Designing a minibinder against an NADPH-dependent FMN reductase-like protein

The target is an NADPH-dependent FMN reductase-like domain-containing protein from Clostridia.

Target sequence: MPRITVLTGSPRMSGNTDMLADAFIVGAKGAGAEVTKISLADKKIHPCIDCQSCFRTKKCVYDDDMTAIYAQLAKTDILVLATPVYFYTFSAQIKAVLDRLHNPARKSFPIIGAALLAVCADSDPETFDPIKSTFSAICEYEGWLNVGCVTVDKVEHKGAIAGNKGLDLARDLGRIAASA

Starting binder sequence: METIYKLKVYEDGNQYVIAVKAIGSSSIDEFFIDEDFFEEFMKLAKFGEDTEITSDEFVELVKKIYKKIRE

Here is the predicted structure of the unmutated complex.
């Protein structure tokens, strides 16, 4: 039974990103996965300062909300990033976590795959091309299976994703991830 | 739950992209396979470029491909 961690990087709770992540979680839990959702909206995660201390200790010098995330990732098989697209890429909240994975402790994490759930207000689907390319590069570098990328455009206001068929796609991706 | 997806396959560099959209939606789910698995995908999919597929059929198709990749 895969252990799935969903990180939501929206700066606000209960928005379109959270709804897309929740649809994924319904699908994954319904298929028998153990799922942990972590919202980064209320987390204090200091950016990596490249001090190199973790290369000796495998512990970051900052004891902030990333400490619990490291602990959760150490028991995670599938990592899911749910994020709005800001300036063609991950939210600052998601990127701070990714940068803190510079810590070599990540090499002991049992992560074998990852999925992307992304939303944007723009109506041009090519808006997602840069984040999908970056996500694919991360998966390739880490040796993670790219489980899939659900993208939903035209959702700006809180709750705009309600009734959007992208929620069906996210639920089905959750069903897939539970078997990956 | 019989959501219907439109299935599209296209080449992107030396990979093949499998894209699905719910009919009438701009939302996309994309999967990438290399050439080594492309023939197996096309055999399992049994579909052409304009194929419609149910959500259950699509989920089972992708599960079979991922199981094959892990072997």
């Amino acid at each position: 039974m895969p252990r799935i961690t969903v990180l939501t990087g929206s700066p606000r709770m209960s928005g379109n990103t959270d709804m897309l992540a929740d649809a994924f979680i319904v699908g994954a839990k319904g298929a028998g996965a153990e799922v942990t959702k972590i919202s980064l909206a209320d987390k204090k995660i200091h950016p990596c300062i490249d001090c190199q201390s973790c290369f000796r200790t495998k512990k970051c010098v900052y004891d902030d909300d990333m400490t619990a995330i490291y602990a959760q990732l150490a028991k995670t098989d599938i990592l899911v990033l749910a994020t709005p697209v800001y300036f063609y890429t991950f939210s600052a909240q998601i990127k701070a976590v990714l940068d803190r994975l510079h810590n070599p402790a990540r090499k002991s994490f049992p992560i074998i795959g990852a999925a992307l759930l992304a939303v944007c207000a723009d109506s041009d689907p090519e808006t997602f091309d840069p984040i999908k390319s970056t996500f694919s590069a991360i998966c390739e570098y880490e040796g993670w299976l790219n489980v899939g990328c659900v993208t939903v455009d035209k959702v700006e206001h809180k709750g705009a994703i309600a009734g959007n068929k992208g929620l069906d796609l996210a639920r089905d991706l959750g069903r897939i991830a539970a078997s990956a | 739950m019989e959501t219907i997806y439109k299935l599209k396959v296209y080449e992107d560099g030396n990979q093949y992209v499998i894209a699905v959209k719910a009919i009438g939606s701009s939302s996309i789910d994309e999967f990438f396979i290399d050439e080594d698995f492309f023939e197996e995908f096309m055999k399992l999919a049994k579909f052409g470029e304009d194929t419609e597929i149910t959500s259950d059929e699509f989920v089972e198709l992708v599960k079979k491909i991922y199981k094959k990749i892990r072997e």

Every structure here, and every gain, loss or tie, is a computed estimate rather than a measurement.

1. Q: What does I28E+V59F+K63E do to the starting binder? A: Predicted affinity is lower. Originally, Ile28 pairs its backbone with target Thr151, while the second helix rests Val59 against target Asp172, Arg175 and Ile176, and Lys63 against target Ser179. The variant cannot be placed reliably, so crowding by phenylalanine is only one possible cause.

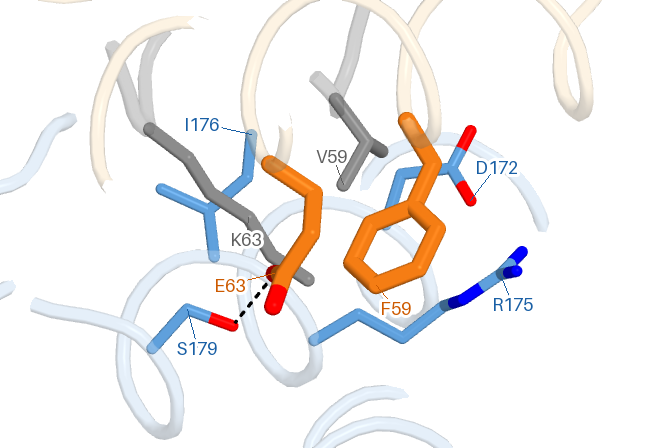
V59F+K63E near target Asp172, Arg175, Ile176 and Ser179, with old side chains gray, new ones orange and target residues blue. The close-ups each come from a single predicted structure, whose polar contacts are dashed; the description keeps to bonds found in a majority of the models.

2. Q: How does Y5W+R70V fare? A: It is a far poorer predicted binder, with no dependable docking arrangement. Tyr5, on the first strand, lies against target Leu169 and hydrogen-bonds to target Asp172 and the Asp168 backbone; Arg70 bonds to the backbone of target Ala180. Tryptophan lacks the hydroxyl and valine the reach, and either loss could matter.

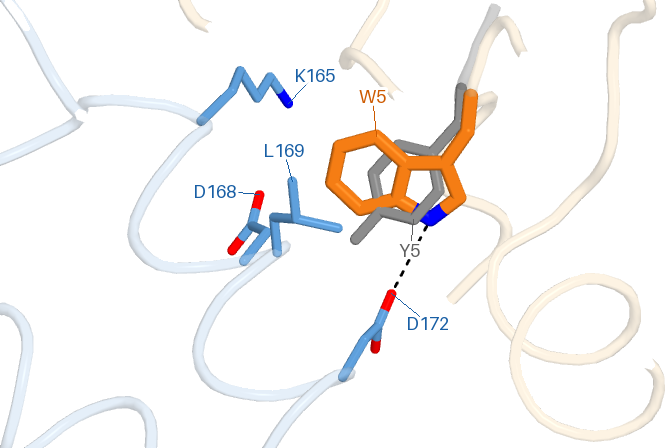
Y5W beside target Lys165, Asp168, Leu169 and Asp172.

3. Q: What follows from E30L+S55N? A: The pair is expected to reduce affinity sharply. Glu30, on the third strand, forms a salt bridge with target Lys132 and pairs its backbone with target Cys149; Ser55 only grazes the target helix. Leucine cannot keep the salt bridge, but without a trustworthy model of the complex the cause stays open.

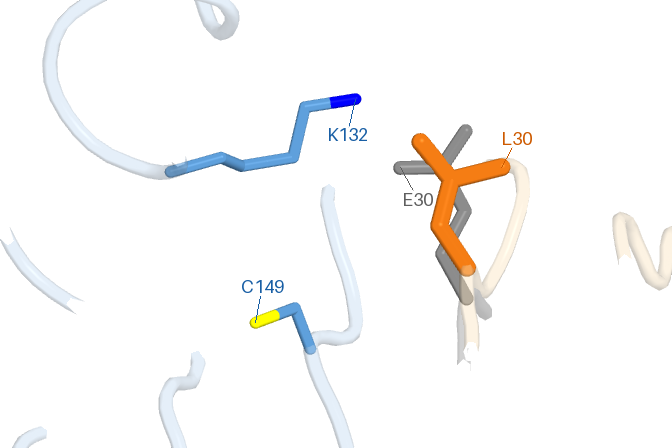
E30L laid onto the earlier pose, with target Lys132 and Cys149.

4. Q: What about two strand threonines, V20T+F32T? A: They are predicted to improve binding, and this becomes the parent sequence. Val20 had touched target Leu169 and Phe32 had brushed target Asn146, yet neither threonine makes a lasting contact. The binder shifts, moving Ala22 from target Lys165 to Leu169 and costing Tyr5 its bond to target Asp168. These contacts do not explain the gain.

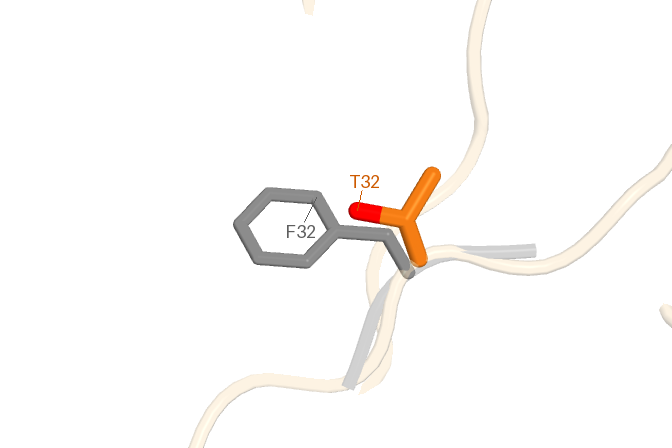
F32T with the old binder laid onto the new pose and no target residue close enough to draw.

5. Q: How does S25M+V62T+Y66F compare with the parent sequence? A: Predicted affinity is much lower, although loop residue Met25 gains contact with target Lys165, Gly166 and Leu169. Thr62 brings a polar group against target Ile176, which may suit valine better. Phe66 keeps the ring's packing but loses the hydrogen bonds to the backbone of target Asn146 and Val147. No single replacement can be blamed.

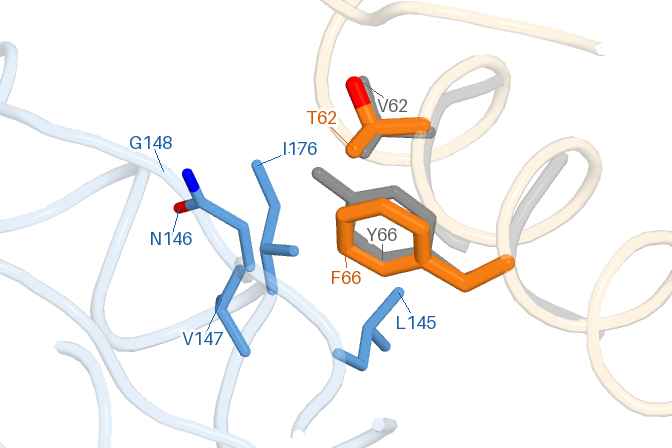
Y66F+V62T with target Leu145, Asn146, Val147, Gly148 and Ile176.

6. Q: What happens with D56E+K63M in the second helix? A: It is predicted to impair binding severely. In the parent sequence, Asp56 forms a salt bridge with target Arg175 and Lys63 hydrogen-bonds to target Ser179. Glutamate moves the charge outward and methionine removes a hydrogen-bond donor, but the variant's placement is too uncertain to show which matters.

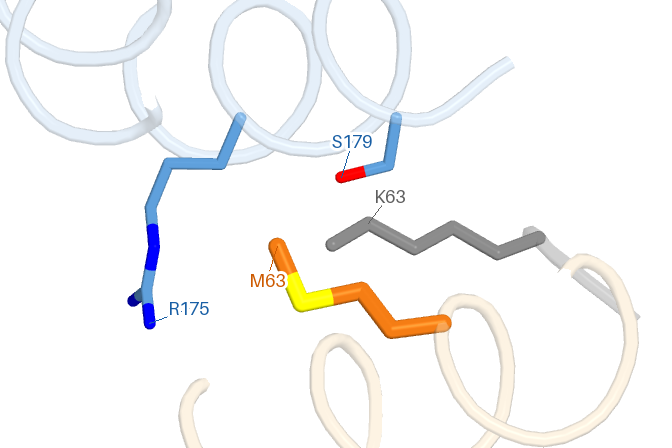
K63M near target Arg175 and Ser179.

7. Q: Where does M1R+Y5F+Y66E lead? A: It gives a much poorer predicted binder with no clear binding mode. Met1 has no lasting contact to lose. Phe5, however, lacks the hydroxyl for bonding to target Asp172, and Glu66 substitutes a charge for a ring lying on target Leu145, Val147 and Ile176, plausibly a bad match for that nonpolar patch.

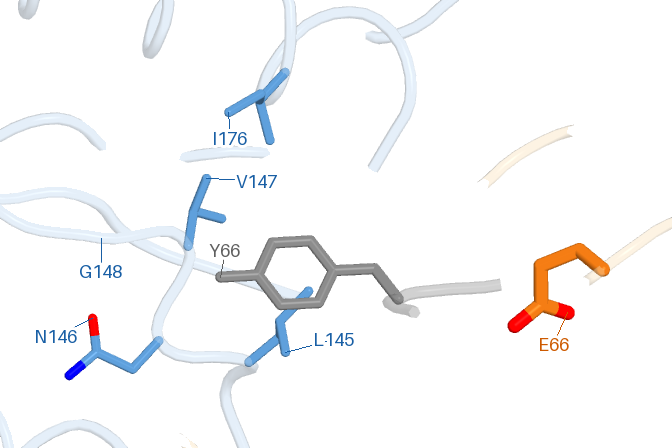
Y66E laid onto the earlier pose, with target Leu145, Asn146, Val147, Gly148 and Ile176.

8. Q: What is the effect of A22P+S27A? A: It is expected to enhance affinity and becomes the parent sequence. Pro22 touches target Lys165 as well as Leu169, and loop residue Ala27 sits lightly by target Val152 and its neighbors, where serine made no consistent contact. As the binder shifts, Thr3 and Tyr5 both hydrogen-bond to target Asp168. Compact nonpolar side chains may let this region settle better.

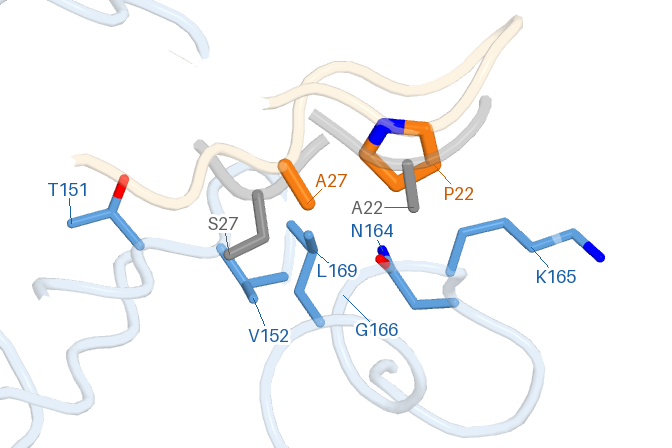
S27A+A22P, the old binder laid onto the new pose, with target Thr151, Val152, Asn164, Lys165, Gly166 and Leu169.

9. Q: And E30A+Y66F? A: Predicted affinity is essentially unchanged, so the parent sequence stays. Ala30 gives up the salt bridge to target Lys132 but retains backbone pairing with target Cys149. Phe66 keeps its packing without the hydrogen bonds. Both polar interactions seem dispensable here, so their loss alone may not explain trials 3 and 5.

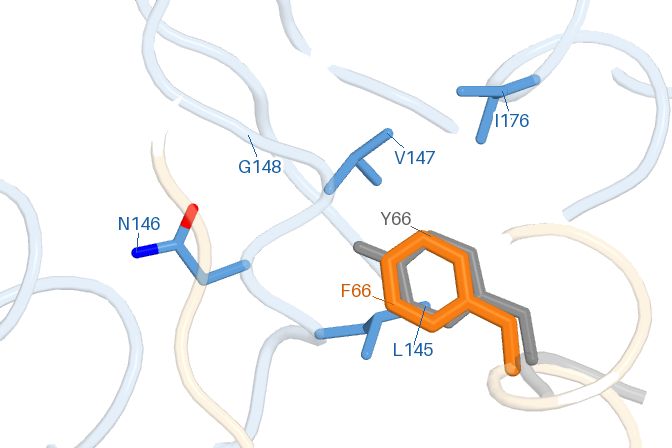
Y66F with target Leu145, Asn146, Val147, Gly148 and Ile176.

10. Q: What does A27D+K63R bring? A: It is predicted to impair binding. Arg63 adds hydrogen bonds to target Ser179 and the Arg175 backbone, but Asp27 only skims target Thr151, and the binder shifts so that Thr3 and Tyr5 lose their bonds to target Asp168. A charge at position 27 may fit poorly where alanine sat.

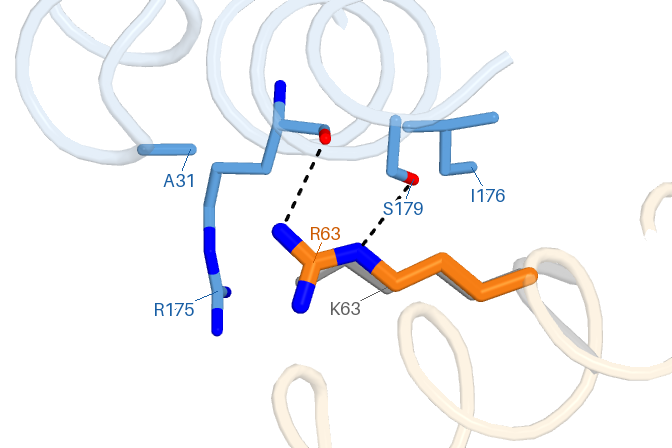
K63R with target Ala31, Arg175, Ile176 and Ser179.

11. Q: How does the third strand respond to D29A+F31Y? A: Predicted affinity is higher, making this the parent sequence. Ala29 loses aspartate's contacts with target Cys149 and Val150 but stays on Leu169. Tyr31 lies against target Leu173 and Ile176, whereas phenylalanine only brushed the Asn146 to Gly148 stretch. Ala27 now meets target Val152. Removing a charge and covering nonpolar surface may outweigh Tyr66's lost bonds to target Asn146 and Val147.

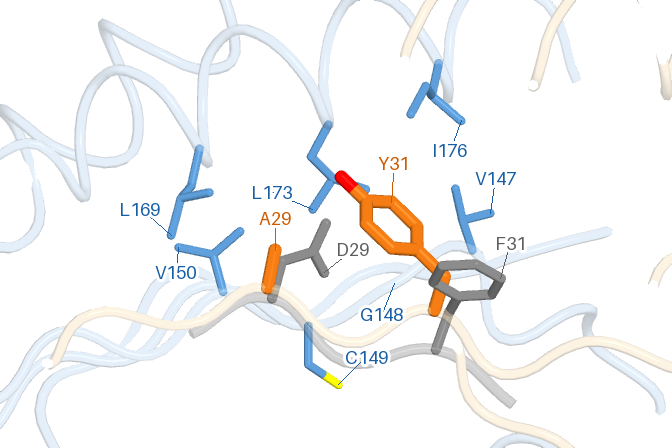
D29A+F31Y with target Val147, Gly148, Cys149, Val150, Leu169, Leu173 and Ile176.

12. Q: What comes of Y5A+A27K? A: It is expected to reduce affinity greatly, and no convincing complex emerges. Ala5 removes the ring and hydroxyl that engage target Asp168, Leu169 and Asp172. Lys27 puts a long, charged side chain where alanine fits against target Val152. Either could be responsible.

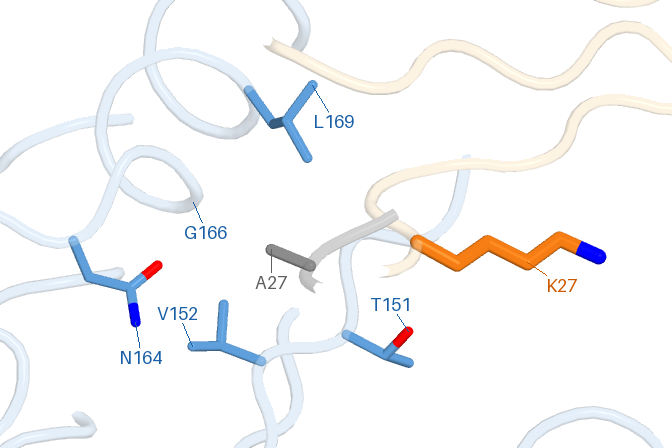
A27K laid onto the earlier pose, with target Thr151, Val152, Asn164, Gly166 and Leu169.

13. Q: And Y5F+A27E at the same positions? A: This is a far poorer predicted binder. Phe5 still touches target Leu169 but loses the hydrogen bonds to target Asp168 and Asp172. Glu27 gains a bond to target Asn164 while bringing its negative charge near target Asp153. Lost bonds and repulsion probably both contribute.

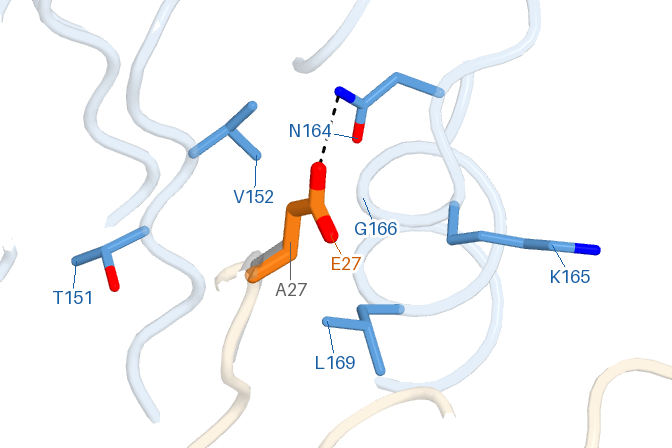
A27E with target Thr151, Val152, Asn164, Lys165, Gly166 and Leu169.

14. Q: What does I23K+E30A+Y31F do? A: Predicted affinity is lower. Lys23, like isoleucine, hardly reaches target Lys165, and Ala30 drops the salt bridge to target Lys132. Phe31 adds contact with target Val147 and Gly148, and Tyr66 regains its backbone bonds, while Ala27 leaves target Val152. Since E30A was tolerated in trial 9, the other replacements may matter, but the contacts give no clear answer.

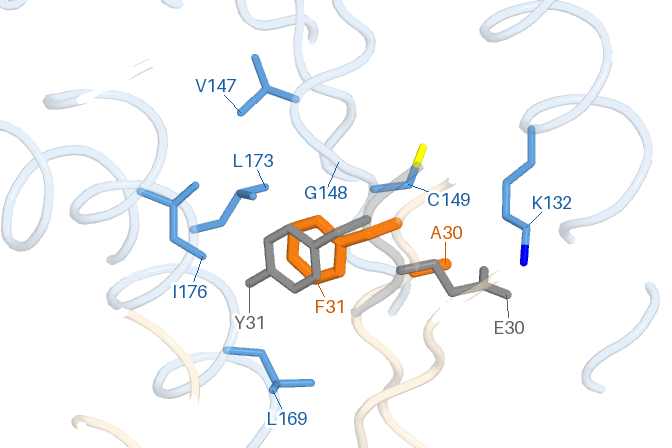
Y31F+E30A with target Lys132, Val147, Gly148, Cys149, Leu169, Leu173 and Ile176.

15. Q: What about Q15R+A19R on the second strand? A: Predicted binding is about the same, and neither replacement is kept. Neither original residue holds the target. Arg15 reaches target Ser136 with a hydrogen bond and Glu140 with a salt bridge, while Arg19 finds no partner. Such peripheral bonds may barely repay the cost of displacing water.

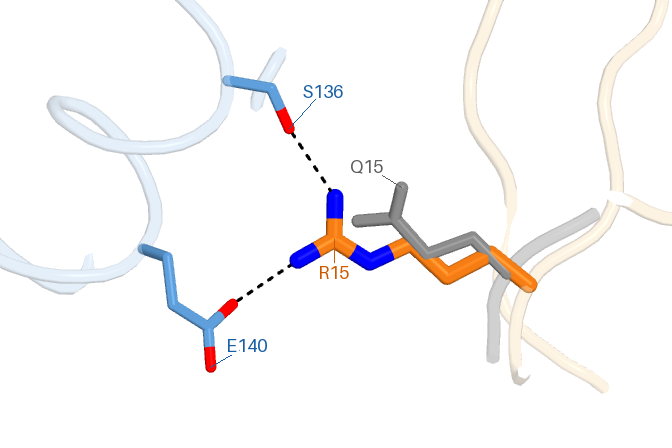
Q15R with target Ser136 and Glu140.

16. Q: How do the shorter side chains of E30D+V59S fare? A: They are expected to reduce affinity. Asp30 preserves both the salt bridge to target Lys132 and the pairing with Cys149. Ser59 trades valine's packing on target Asp172, Arg175 and Ile176 for a hydrogen bond to Asp172, making lost nonpolar contact the likelier cause.

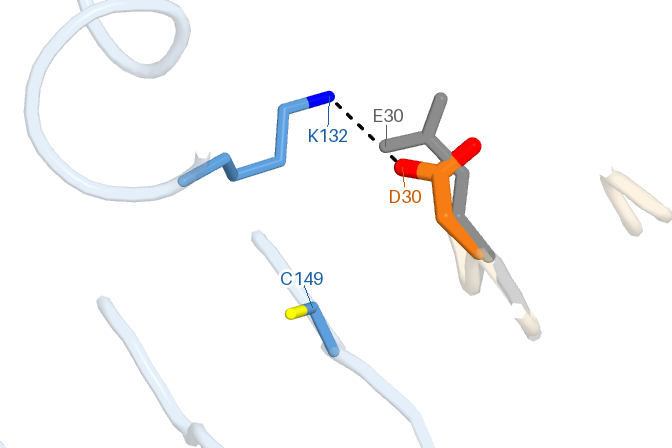
E30D with target Lys132 and Cys149.

17. Q: What results from Q15R+D56N+V62M? A: It is a better predicted binder and becomes the parent sequence. Arg15 has no stable partner this time. Asn56 exchanges the salt bridge with target Arg175 for a hydrogen bond, and Met62 stays against target Ile176. Tyr66 gains packing on target Val147 and Ile176 and a bond to the Val147 backbone. The longer methionine may help this cluster fit, though its effect is not isolated.

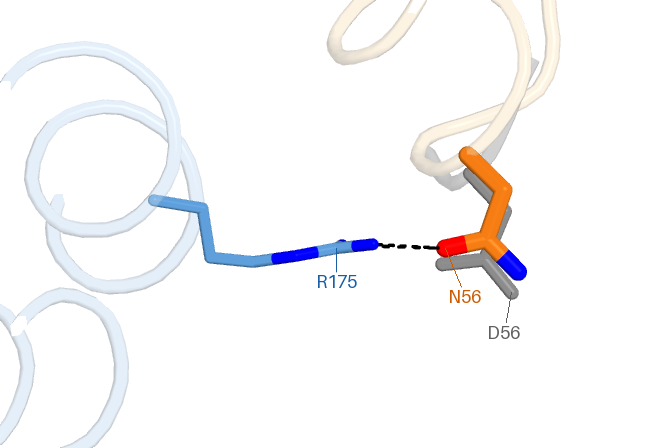
D56N with target Arg175.

18. Q: What does F38A+K63Q+R70K change? A: Predicted affinity holds roughly level, so the parent sequence stays. Position 38, in the first helix, has no regular target contact either way. Gln63 remains on target Ser179 and bonds to the Arg175 backbone. Lys70 loses arginine's contact with target Ile112 but bonds to the backbone of target Ser179 as well as Ala180. Ser55 loses a bond to target Arg171, and these exchanges may cancel.

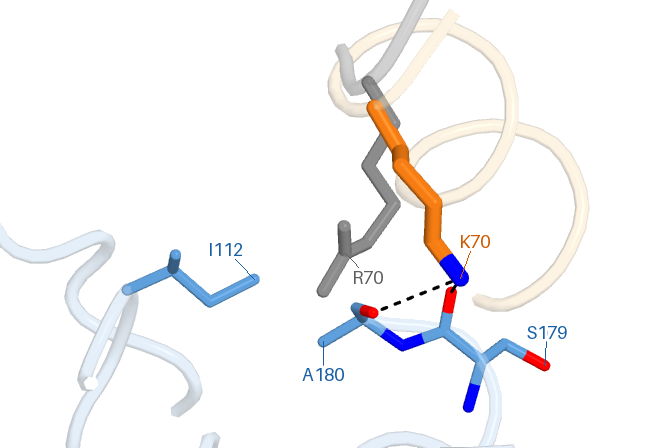
R70K with target Ile112, Ser179 and Ala180.

The best design comes from trial 17 and carries Q15R+V20T+A22P+S27A+D29A+F31Y+F32T+D56N+V62M. Its predicted affinity is far higher than that of the start, and its interface is modelled with confidence.

Final binder sequence: METIYKLKVYEDGNRYVIATKPIGSSAIAEYTIDEDFFEEFMKLAKFGEDTEITSNEFVELMKKIYKKIRE

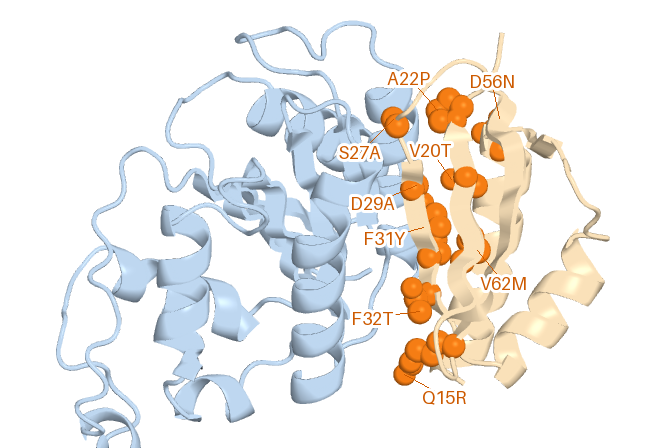
The final complex, with the target pale blue, the binder pale orange and side chains that differ from the start as orange spheres.

What does this target want from a binder? The predictions favor a strand that pairs, through binder positions 28 and 30, with the backbone of target Thr151 and Cys149, alongside nonpolar cover for the target helix. Target Leu169 takes the binder's Tyr5, Pro22 and Ala29. Target Ile176 takes Tyr31, Phe58, Val59, Met62 and Tyr66, with small, nonpolar Ala27 nearby on target Val152.

Around this core, the predictions favor hydrogen bonds from binder Thr3 and Tyr5 to target Asp168, from Tyr5 to target Asp172, and from position 56 to target Arg175, along with long polar side chains at 63 and 70. Glu30's salt bridge and Tyr66's hydroxyl appear negotiable.

They disfavor replacing Tyr5, putting a charge at 27 or 66, changing Val59 to phenylalanine or serine, and placing threonine at 62. Because replacements always come in groups, each of these preferences remains an inference.